The target was 5-formyltetrahydrofolate cyclo-ligase from Waddlia chondrophila.

Target sequence: MKRALRDHWISIRSQIQKSRREEAQSKLFKELTQQTENFRSVLSFFSFRNEISMDEFNDYLAKNGKLCLPKIHEEHLDLYRVEEVDHQCVPNAWGIVEPDPALCEKIVEDEIFLAFIPGIAFDSQYHRLGYGKGFYDRLLARLNDSTLTYGIGFKEQYSQTLLPIEAHDISLNRLLLF

Starting antibody Fv, with VH and VL each numbered sequentially: VH: EVQLEQSGAELMKPGASVKISCKATGYTFTKSRIEWIKQRPGHSLEWIGEIFGYFGLLYYNEKVKGKVTFTADASSNTAYMQLSSLTSEDSAVYYCARFDKSNYYWGQGTTLTVSS VL: DIELTQSPATLSVTPGDSVSLSCRASQSVRNRLHWYQQKSHESPRLLIKYASKLASGIPSRFSGSGSGTDFTLSINSVETEDFGVYFCQQEHSDLYTFGGGTKLDIK

Co-folded model of the target and the binder:
């Protein structure tokens, strides 16, 4: 049921053509640079597989001293300040690139006022379909109520049909789809 | 110590199907990624795809779409790659591999020969 | 697809020589470029990960450098066991690709 839905939306994302991805990435950089102008600490993410690339934007945030990235620790996401992505981030045991705790300052959720949240699909009520492990759902529950949470993805990841939700699911404040 | 042991060499006829196994010891593959790589004689290595066991996801090189199917058996800690509708272009050595931050582990390879 | 072009295709050297092997990517792969050695009838062996990090158990005569599109594998004082084919591989894109290889022949 949810697995079939995830497979469906992952397939849609994987079929987005290279030129369309490049167009979307360019628009993302321009928009997110504007959105983060007045924030000191911004939680971003490291793009996983066919997710919209955050690489150039993360470099921009790091250069300006604003970049925070998550690391998987057991069932949770720990947050780290990252000043230079290529030197301070390494793949974990699953091959997902994350901040290296030996090289990065760990930070608390209270320092985050703007967070960009990945997903497989999004809907009109700002719910997201994740990979089913609950990492971001648990992070969202820990963030301050005043923290702005923006879902980030391709326009093709927008579901015309409401996504299935559970009682614990937390809606986002906004979607920025490119 | 992580080890990947692959099934033995296969001699197959055109049109048949074959299933190559990759058994892991020293870790649980359902909590990691398993890569599949093809190497034809005199050619470089070609990535076929991966089983991303932790998330239950499969990714295929689009060039092998419809040719290859990945499956896994958690109870035996074994991953499988099935090739269908075999042709002589499928004759190659097939590797399974696991890449993690500190180590890159490769199986010993499985030679597939497709001949009439 | 990100194409990796290796040069030279074949290099013949005397043990004790120092050599450099080139890998050029068709677009930036940042530092996500790896080097492998493959001897006849064996599976590939990782030498260098992330452009410049020596893999566990690999002799220090091997080193890697470069970023973006241009990468180099260097072998300082080649030994007879270094005979084989050397491949570069990128994991920057969702479609992993390998170079065509450089065959190192020992004179």
């Amino acid at each position: 049921m949810k697995r079939a839905l995830r497979d469906h939306w992952i397939s849609i994302r994987s079929q987005i053509q290279k030129s369309r991805r490049e167009e979307a990435q360019s628009k993302l950089f321009k928009e997110l640079t504007q959105q983060t102008e007045n924030f000191r600490s911004v939680l971003s993410f490291f793009s996983f597989r066919n997710e919209i690339s955050m690489d150039e934007f993360n470099d921009y945030l790091a250069k300006n001293g604003k970049l925070c990235l998550p690391k998987i620790h057991e069932e949770h996401l720990d947050l780290y300040r990252v000043e230079e992505v290529d030197h301070q981030c390494v793949p974990n045991a699953w091959g997902i690139v994350e901040p290296d705790p030996a090289l990065c300052e760990k930070i608390v959720e209270d320092e985050i006022f703007l967070a960009f949240i990945p997903g497989i699909a999004f809907d009109s009520q700002y719910h997201r379909l994740g990979y089913g492990k609950g990492f971001y759902d648990r992070l969202l529950a820990r963030l301050n109520d005043s923290t702005l949470t923006y879902g980030i993805g391709f326009k093709e990841q927008y579901s015309q049909t409401l996504l299935p939700i559970e009682a614990h699911d937390i809606s986002l404040n906004r979607l920025l789809l490119f | 110590e992580v080890q990947l042991e692959q099934s033995g060499a296969e001699l197959m006829k055109p049109g048949a199907s074959v299933k190559i196994s990759c058994k892991a010891t020293g870790y649980t593959f359902t909590k990691s990624r398993i890569e599949w790589i093809k190497q034809r004689p005199g050619h470089s290595l070609e990535w076929i795809g991966e089983i991303f066991g932790y998330f239950g996801l499969l990714y295929y090189n689009e060039k092998v779409k419809g040719k290859v199917t990945f499956t896994a058996d958690a109870s035996s800690n074994t991953a499988y790659m099935q090739l269908s509708s075999l042709t002589s272009e499928d004759s190659a050595v097939y590797y399974c591999a696991r890449f993690d931050k500190s180590n890159y582990y490769w199986g010993q390879g499985t030679t597939l020969t497709v001949s009439s | 697809d990100i194409e990796l072009t290796q040069s030279p295709a074949t290099l013949s050297v005397t043990p004790g020589d120092s050599v450099s092997l080139s890998c050029r990517a068709s677009q930036s792969v940042r530092n996500r470029l790896h080097w492998y050695q493959q001897k006849s009838h064996e599976s590939p062996r990782l030498l260098i990960k992330y452009a410049s990090k020596l893999a566990s158990g690999i002799p220090s005569r091997f080193s890697g450098s470069g970023s973006g599109t241009d990468f180099t594998l260097s072998i300082n004082s080649v030994e007879t066991e270094d005979f084989g084919v050397y491949f570069c591989q990128q994991e920057h894109s969702d479609l992993y690709t390998f170079g065509g290889g450089t065959k190192l022949d020992i004179k």

All structures and binding effects described here were predicted by computer, and none was measured in an experiment.

The first mutant, VH L57F, was predicted to bind worse than the starting design. The leucine, in CDR-H2, had rested against target I10 and Y131. Phenylalanine is also hydrophobic, but its larger, rigid ring may have fitted this spot less well. The mutant could not be placed reliably on the target, so that remained a guess.

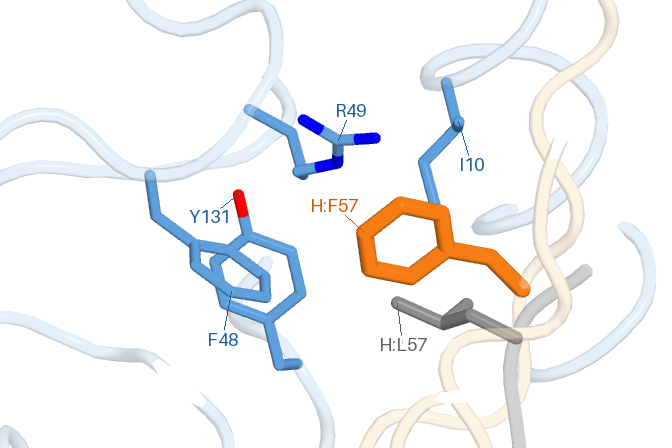
VH L57F near target I10 and Y131, with the old side chain in gray, the new one in orange and target residues in blue. Here and below, any dashes link polar atoms that lie close in one sampled model; the description keeps to bonds found in a majority of the models.

Combining VH R33F, L57Y and Y59R with VL D94V also lowered predicted affinity relative to the start. VH R33 had hydrogen-bonded to the backbone of target G95, while VH Y59 lay against target R49 and VL D94 formed a salt bridge with it. No trustworthy complex emerged, but removing a negative charge and adding a positive one beside R49 plausibly hurt.

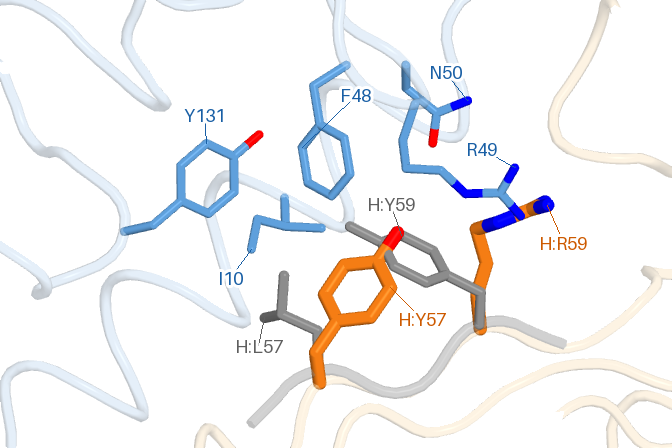
VH L57Y and Y59R, overlaid on the earlier design's pose, near target I10, R49 and Y131.

VH F55M with K101V was disfavored by the calculation too. The VH F55 ring had nestled among target F48, I96, Y131 and K133, whereas VH K101 in CDR-H3 only grazed target P91 and N92. Losing the ring seemed the likelier cause, although the mutations came together and the new binding geometry was uncertain.

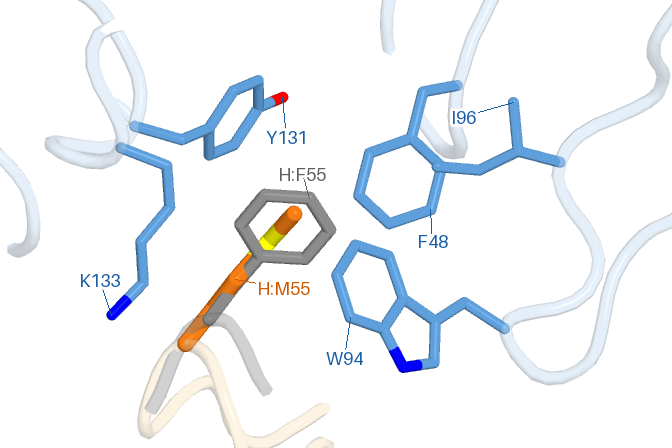
VH F55M among target F48, W94, I96, Y131 and K133.

Pairing VH Y54R with VL H92F was predicted to diminish binding. VH Y54 had packed against target W94, K133 and F135, and VL H92 had only brushed target D55. The mutant's contacts could not be established. Arginine may have been a poor substitute because it gave up an aromatic surface and brought positive charge toward K133.

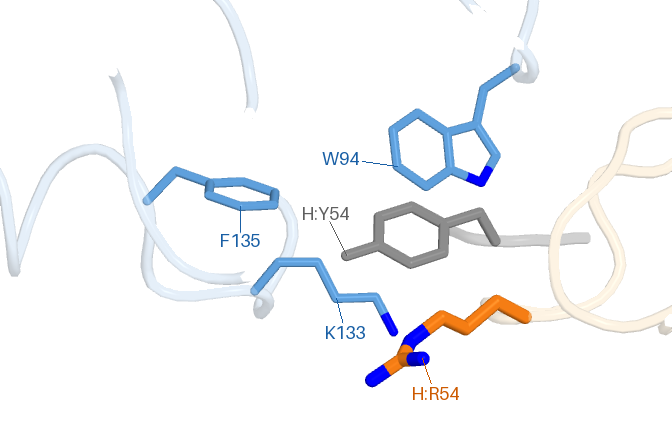
VH Y54R, overlaid on the earlier design's pose, beside target W94, K133 and F135.

With VH Y54F and VL R30N, R32N and Y96W, predicted affinity fell, leaving the start as the best design so far. VL R30 had formed salt bridges with target D59 and D86. VL R32 had lightly touched target F46 and D55, as VL Y96 had target R49. Stripping positive charge from CDR-L1 opposite those aspartates was a reasonable suspect, though there was no dependable pose to check.

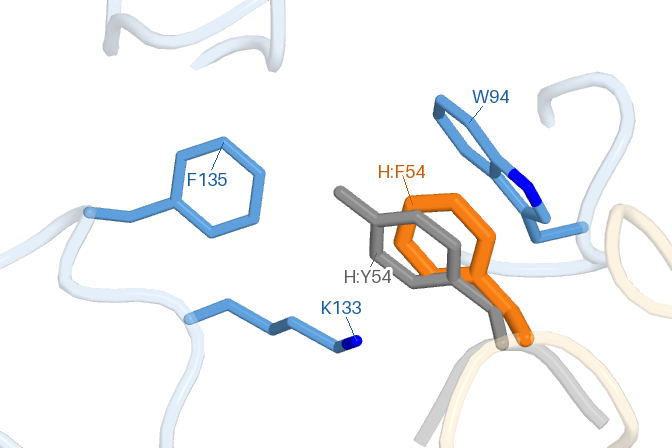
VH Y54F, superimposed on the earlier design's pose, with target W94, K133 and F135.

VH K31E together with F99Y was predicted to boost binding. In CDR-H3, VH F99 had made no lasting contact, but the tyrosine reached target P91, N92 and A93. In CDR-H1, the backbone hydrogen bond to target W94 passed from VH position 31 to T30, and VH S32 settled against target A93.

VH R33 also no longer sat close to the like charge of target R49, although some packing on target F48 and I10 was lost. A closer fit along target residues 91 to 94 probably helped, but neither mutation could be credited alone. Both were carried forward.

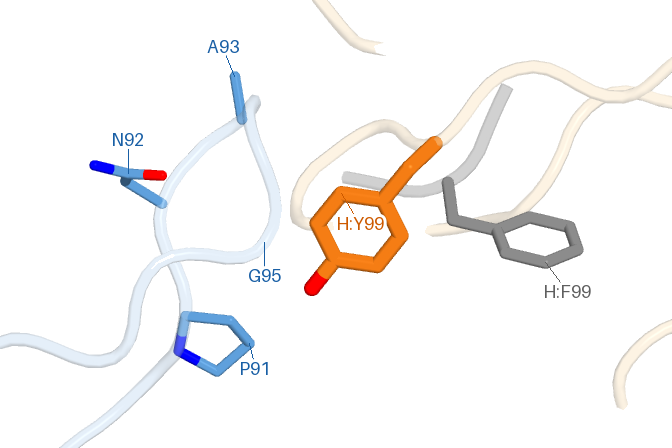
VH F99Y beside target P91, N92, A93 and G95.

Adding VH F52I in CDR-H2 made predicted affinity rise sharply, and this mutant became the best design so far. Isoleucine touched target F48 and W94, just as phenylalanine had. The difference appeared nearby, where VH R33 gained a backbone-to-backbone hydrogen bond with target A93 and packed against target G95. The smaller, branched side chain may have preserved the hydrophobic contact while letting the neighboring loop sit closer.

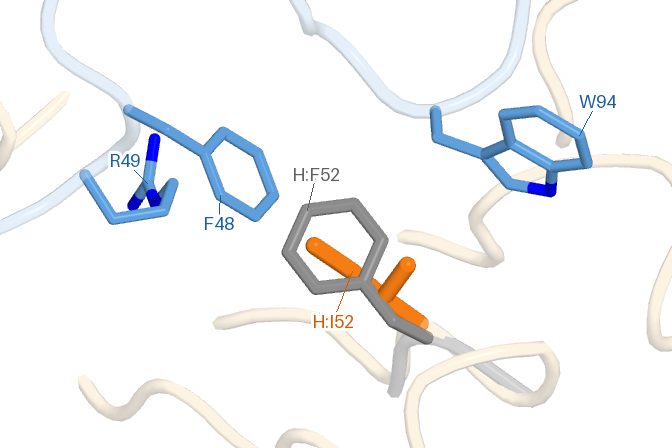
VH F52I near target F48, R49 and W94.

On its own, VH Y54F left predicted binding about the same and was not kept. Phenylalanine retained the packing against target W94, K133 and F135, along with the backbone hydrogen bond to K133. The ring and main chain apparently did the work here, with little help from the tyrosine hydroxyl.

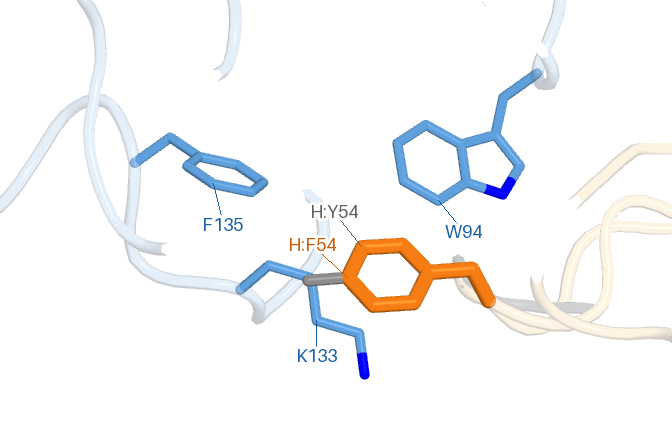
VH Y54F against target W94, K133 and F135.

A mutant carrying VH I52V and VL R30Q, Y50N and Y96F was strongly disfavored by the calculation. It trimmed the side chain facing target F48 and W94 and removed the charge paired with target D59 and D86. It also took away the ring lying on target P91 and the hydroxyl available to hydrogen-bond with target R49. Any of these could have mattered, and without a reliable model of the complex they could not be told apart.

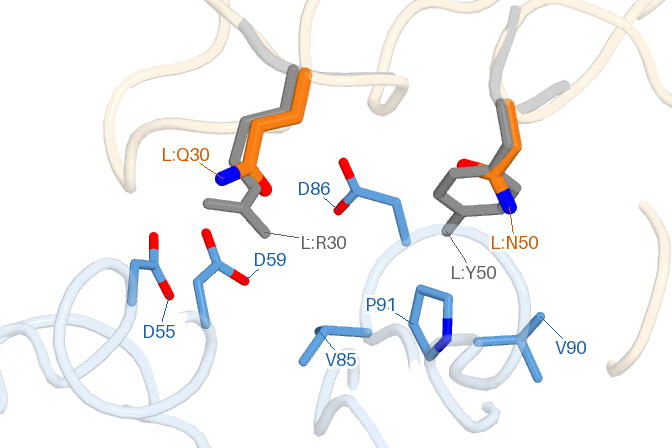
VL R30Q and Y50N, overlaid on the earlier design's pose, near target D59, D86 and P91.

Reversing a CDR-H3 charge with VH K101D made little difference to predicted affinity, so the lysine stayed. It had no persistent partner on the target, and the aspartate only skimmed target A93. This position seemed too peripheral for its charge to count for much.

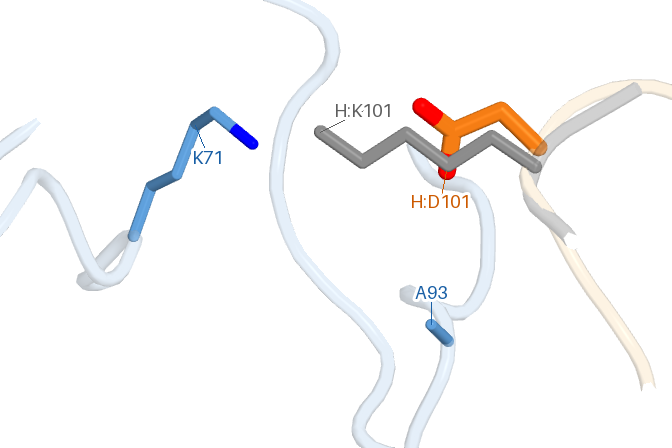
VH K101D with target K71 and A93.

The combination of VH S32A, Y54F, Y59D and Y99I was predicted to bind worse than the best design so far. VH D59 gained a salt bridge with target R49, but VH A32 and I99 made no stable contact where their predecessors had touched target A93. The backbone hydrogen bonds from VH T30 to target W94 and from VH R33 to target A93 disappeared as well. Loosening the hold on that target loop may have cost more than the new charge pair returned.

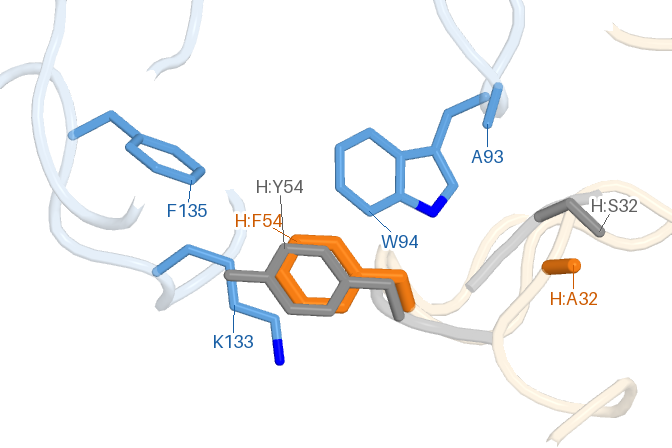
VH Y54F and S32A near target A93, W94, K133 and F135.

VH Y54F with G56D was neither favored nor disfavored, and was set aside. The phenylalanine again preserved the tyrosine's contacts. The aspartate formed a salt bridge with target R3, which glycine had scarcely reached. Charged groups must shed some water to pair up, which may explain why the bridge brought no clear benefit.

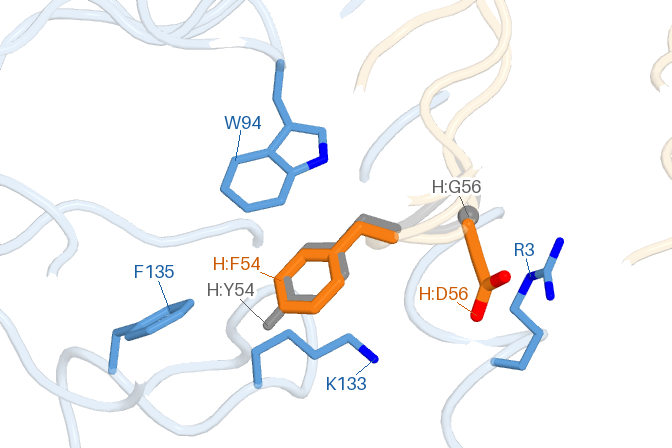
VH Y54F and G56D with target R3, W94, K133 and F135.

Predicted affinity rose with VH S32A, R33K, Y54F and G56H, and all four entered the best design so far. VH H56 packed against target R3, VH A32 maintained contact with target A93, and VH F54 behaved as before. VH K33 kept the backbone bond to A93 and the packing on target W94, while giving up contact with target G95. The histidine's added surface was one possible source of the gain, but no mutant tested it alone.

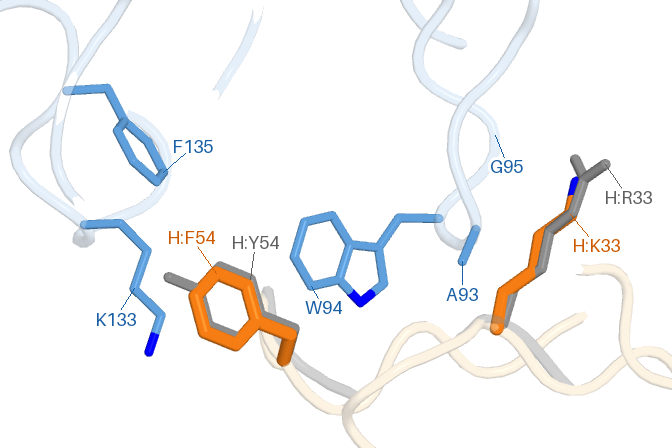
VH Y54F and R33K beside target A93, W94, G95, K133 and F135.

VH E50D, F54W and L57R plus VL Y50S were predicted to diminish binding greatly. VH D50 preserved the salt bridge with target R49, but the bulkier VH W54 lost contact with target F135 and the backbone bond to target K133. VH R57 traded target F48 for I10 and put its positive charge near target R6, while VL S50 no longer held target P91.

Elsewhere, CDR-H1 lost contacts with target A93 and W94, and VH K33 came close to target R49. Poorer shape matching and charge repulsion probably combined to outweigh some new VL contacts.

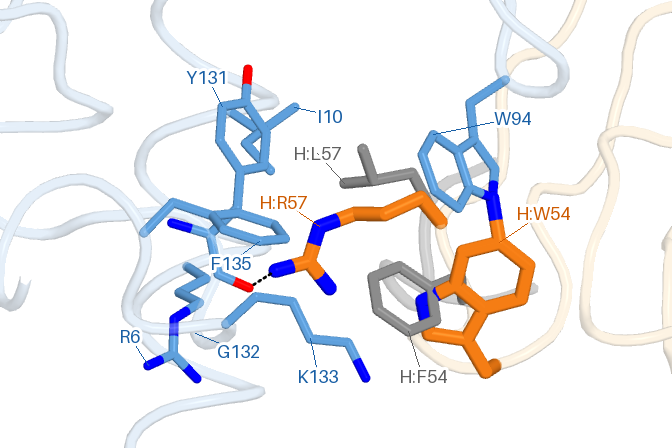
VH F54W and L57R near target R6, I10, W94, Y131, K133 and F135.

VL H92Y, in CDR-L3, left predicted affinity essentially unchanged and was not adopted. Tyrosine hydrogen-bonded to target D55, which histidine had only brushed. The contacts did not explain why the added bond failed to help.

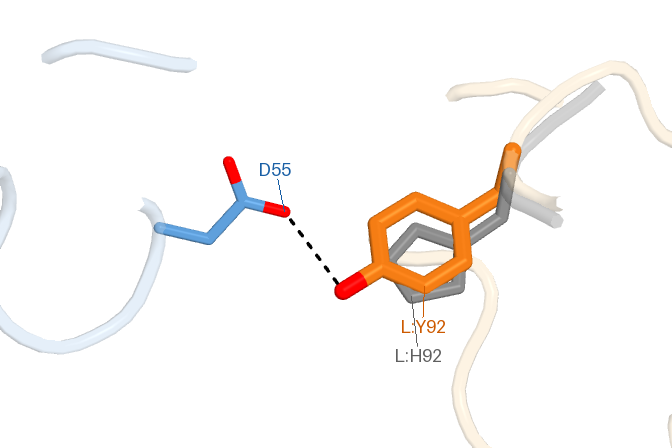
VL H92Y beside target D55.

The VH L58T mutant was predicted to bind about as well as the best design so far, and did not replace it. Neither side chain at this CDR-H2 position engaged the target consistently. VH Y99 gained packing on target P91 while VH T30 lost its backbone bond to target W94, shifts that may have offset each other.

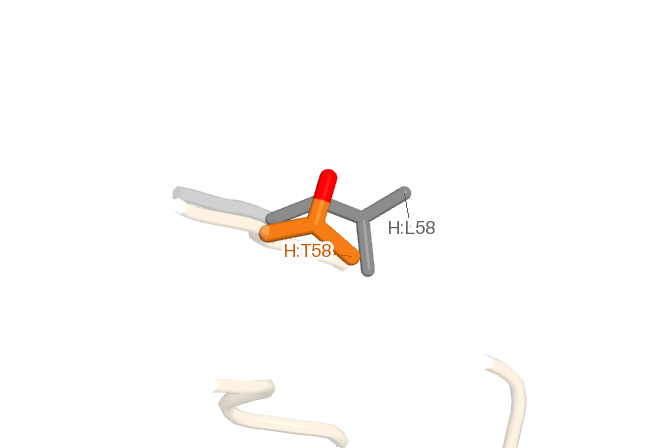
VH L58T, with no target residue close enough to be drawn.

The best design overall carried VH K31E, S32A, R33K, F52I, Y54F, G56H and F99Y, with VL unchanged. It was predicted to bind far better than the start, and its interface was modelled with confidence.

Final sequence: VH: EVQLEQSGAELMKPGASVKISCKATGYTFTEAKIEWIKQRPGHSLEWIGEIIGFFHLLYYNEKVKGKVTFTADASSNTAYMQLSSLTSEDSAVYYCARYDKSNYYWGQGTTLTVSS VL: DIELTQSPATLSVTPGDSVSLSCRASQSVRNRLHWYQQKSHESPRLLIKYASKLASGIPSRFSGSGSGTDFTLSINSVETEDFGVYFCQQEHSDLYTFGGGTKLDIK

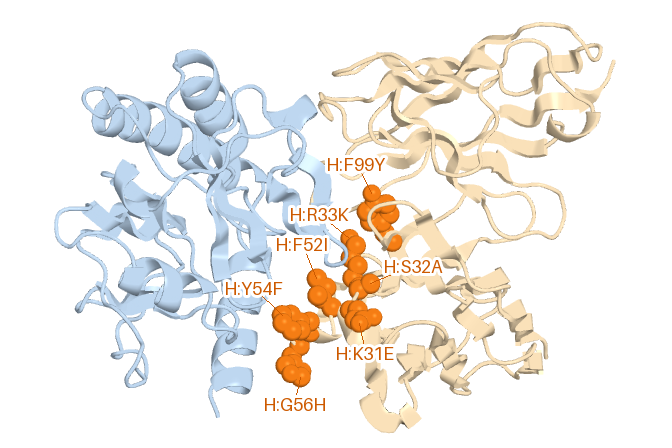
The whole final complex, with the target in pale blue, the binder in pale orange and side chains that differ from the start as orange spheres.

For this target, the predictions favored a well-fitted hydrophobic CDR-H2 against target F48, W94, I96, Y131, K133 and F135. That meant isoleucine at VH 52, phenylalanine or tyrosine at VH 54, phenylalanine at VH 55 and leucine at VH 57. They also favored CDR-H1 backbone hydrogen bonds to target A93 and W94. Tyrosine at VH 99, near that loop, and histidine at VH 56, against target R3, both arrived in improved mutants, though only alongside other mutations.

Around this core, the favored designs matched the target's charges. Target R49 was met by acidic VH E50 and VL D94 and by the tyrosines VH Y59 and VL Y96. Target D55, D59 and D86 were met by the arginines VL R30 and R32, while the ring of VL Y50 covered target P91.

The calculations argued against phenylalanine at VH 52 or 57. Less certainly, because these mutations came in groups, they argued against tryptophan at VH 54, arginine near the target's basic residues, and removing the VL arginines or the rings at VH 55 and VL 50. An extra salt bridge or hydrogen bond was not enough to raise predicted affinity, and the largest predicted gain came from a smaller hydrophobic side chain that appeared to let the backbones meet.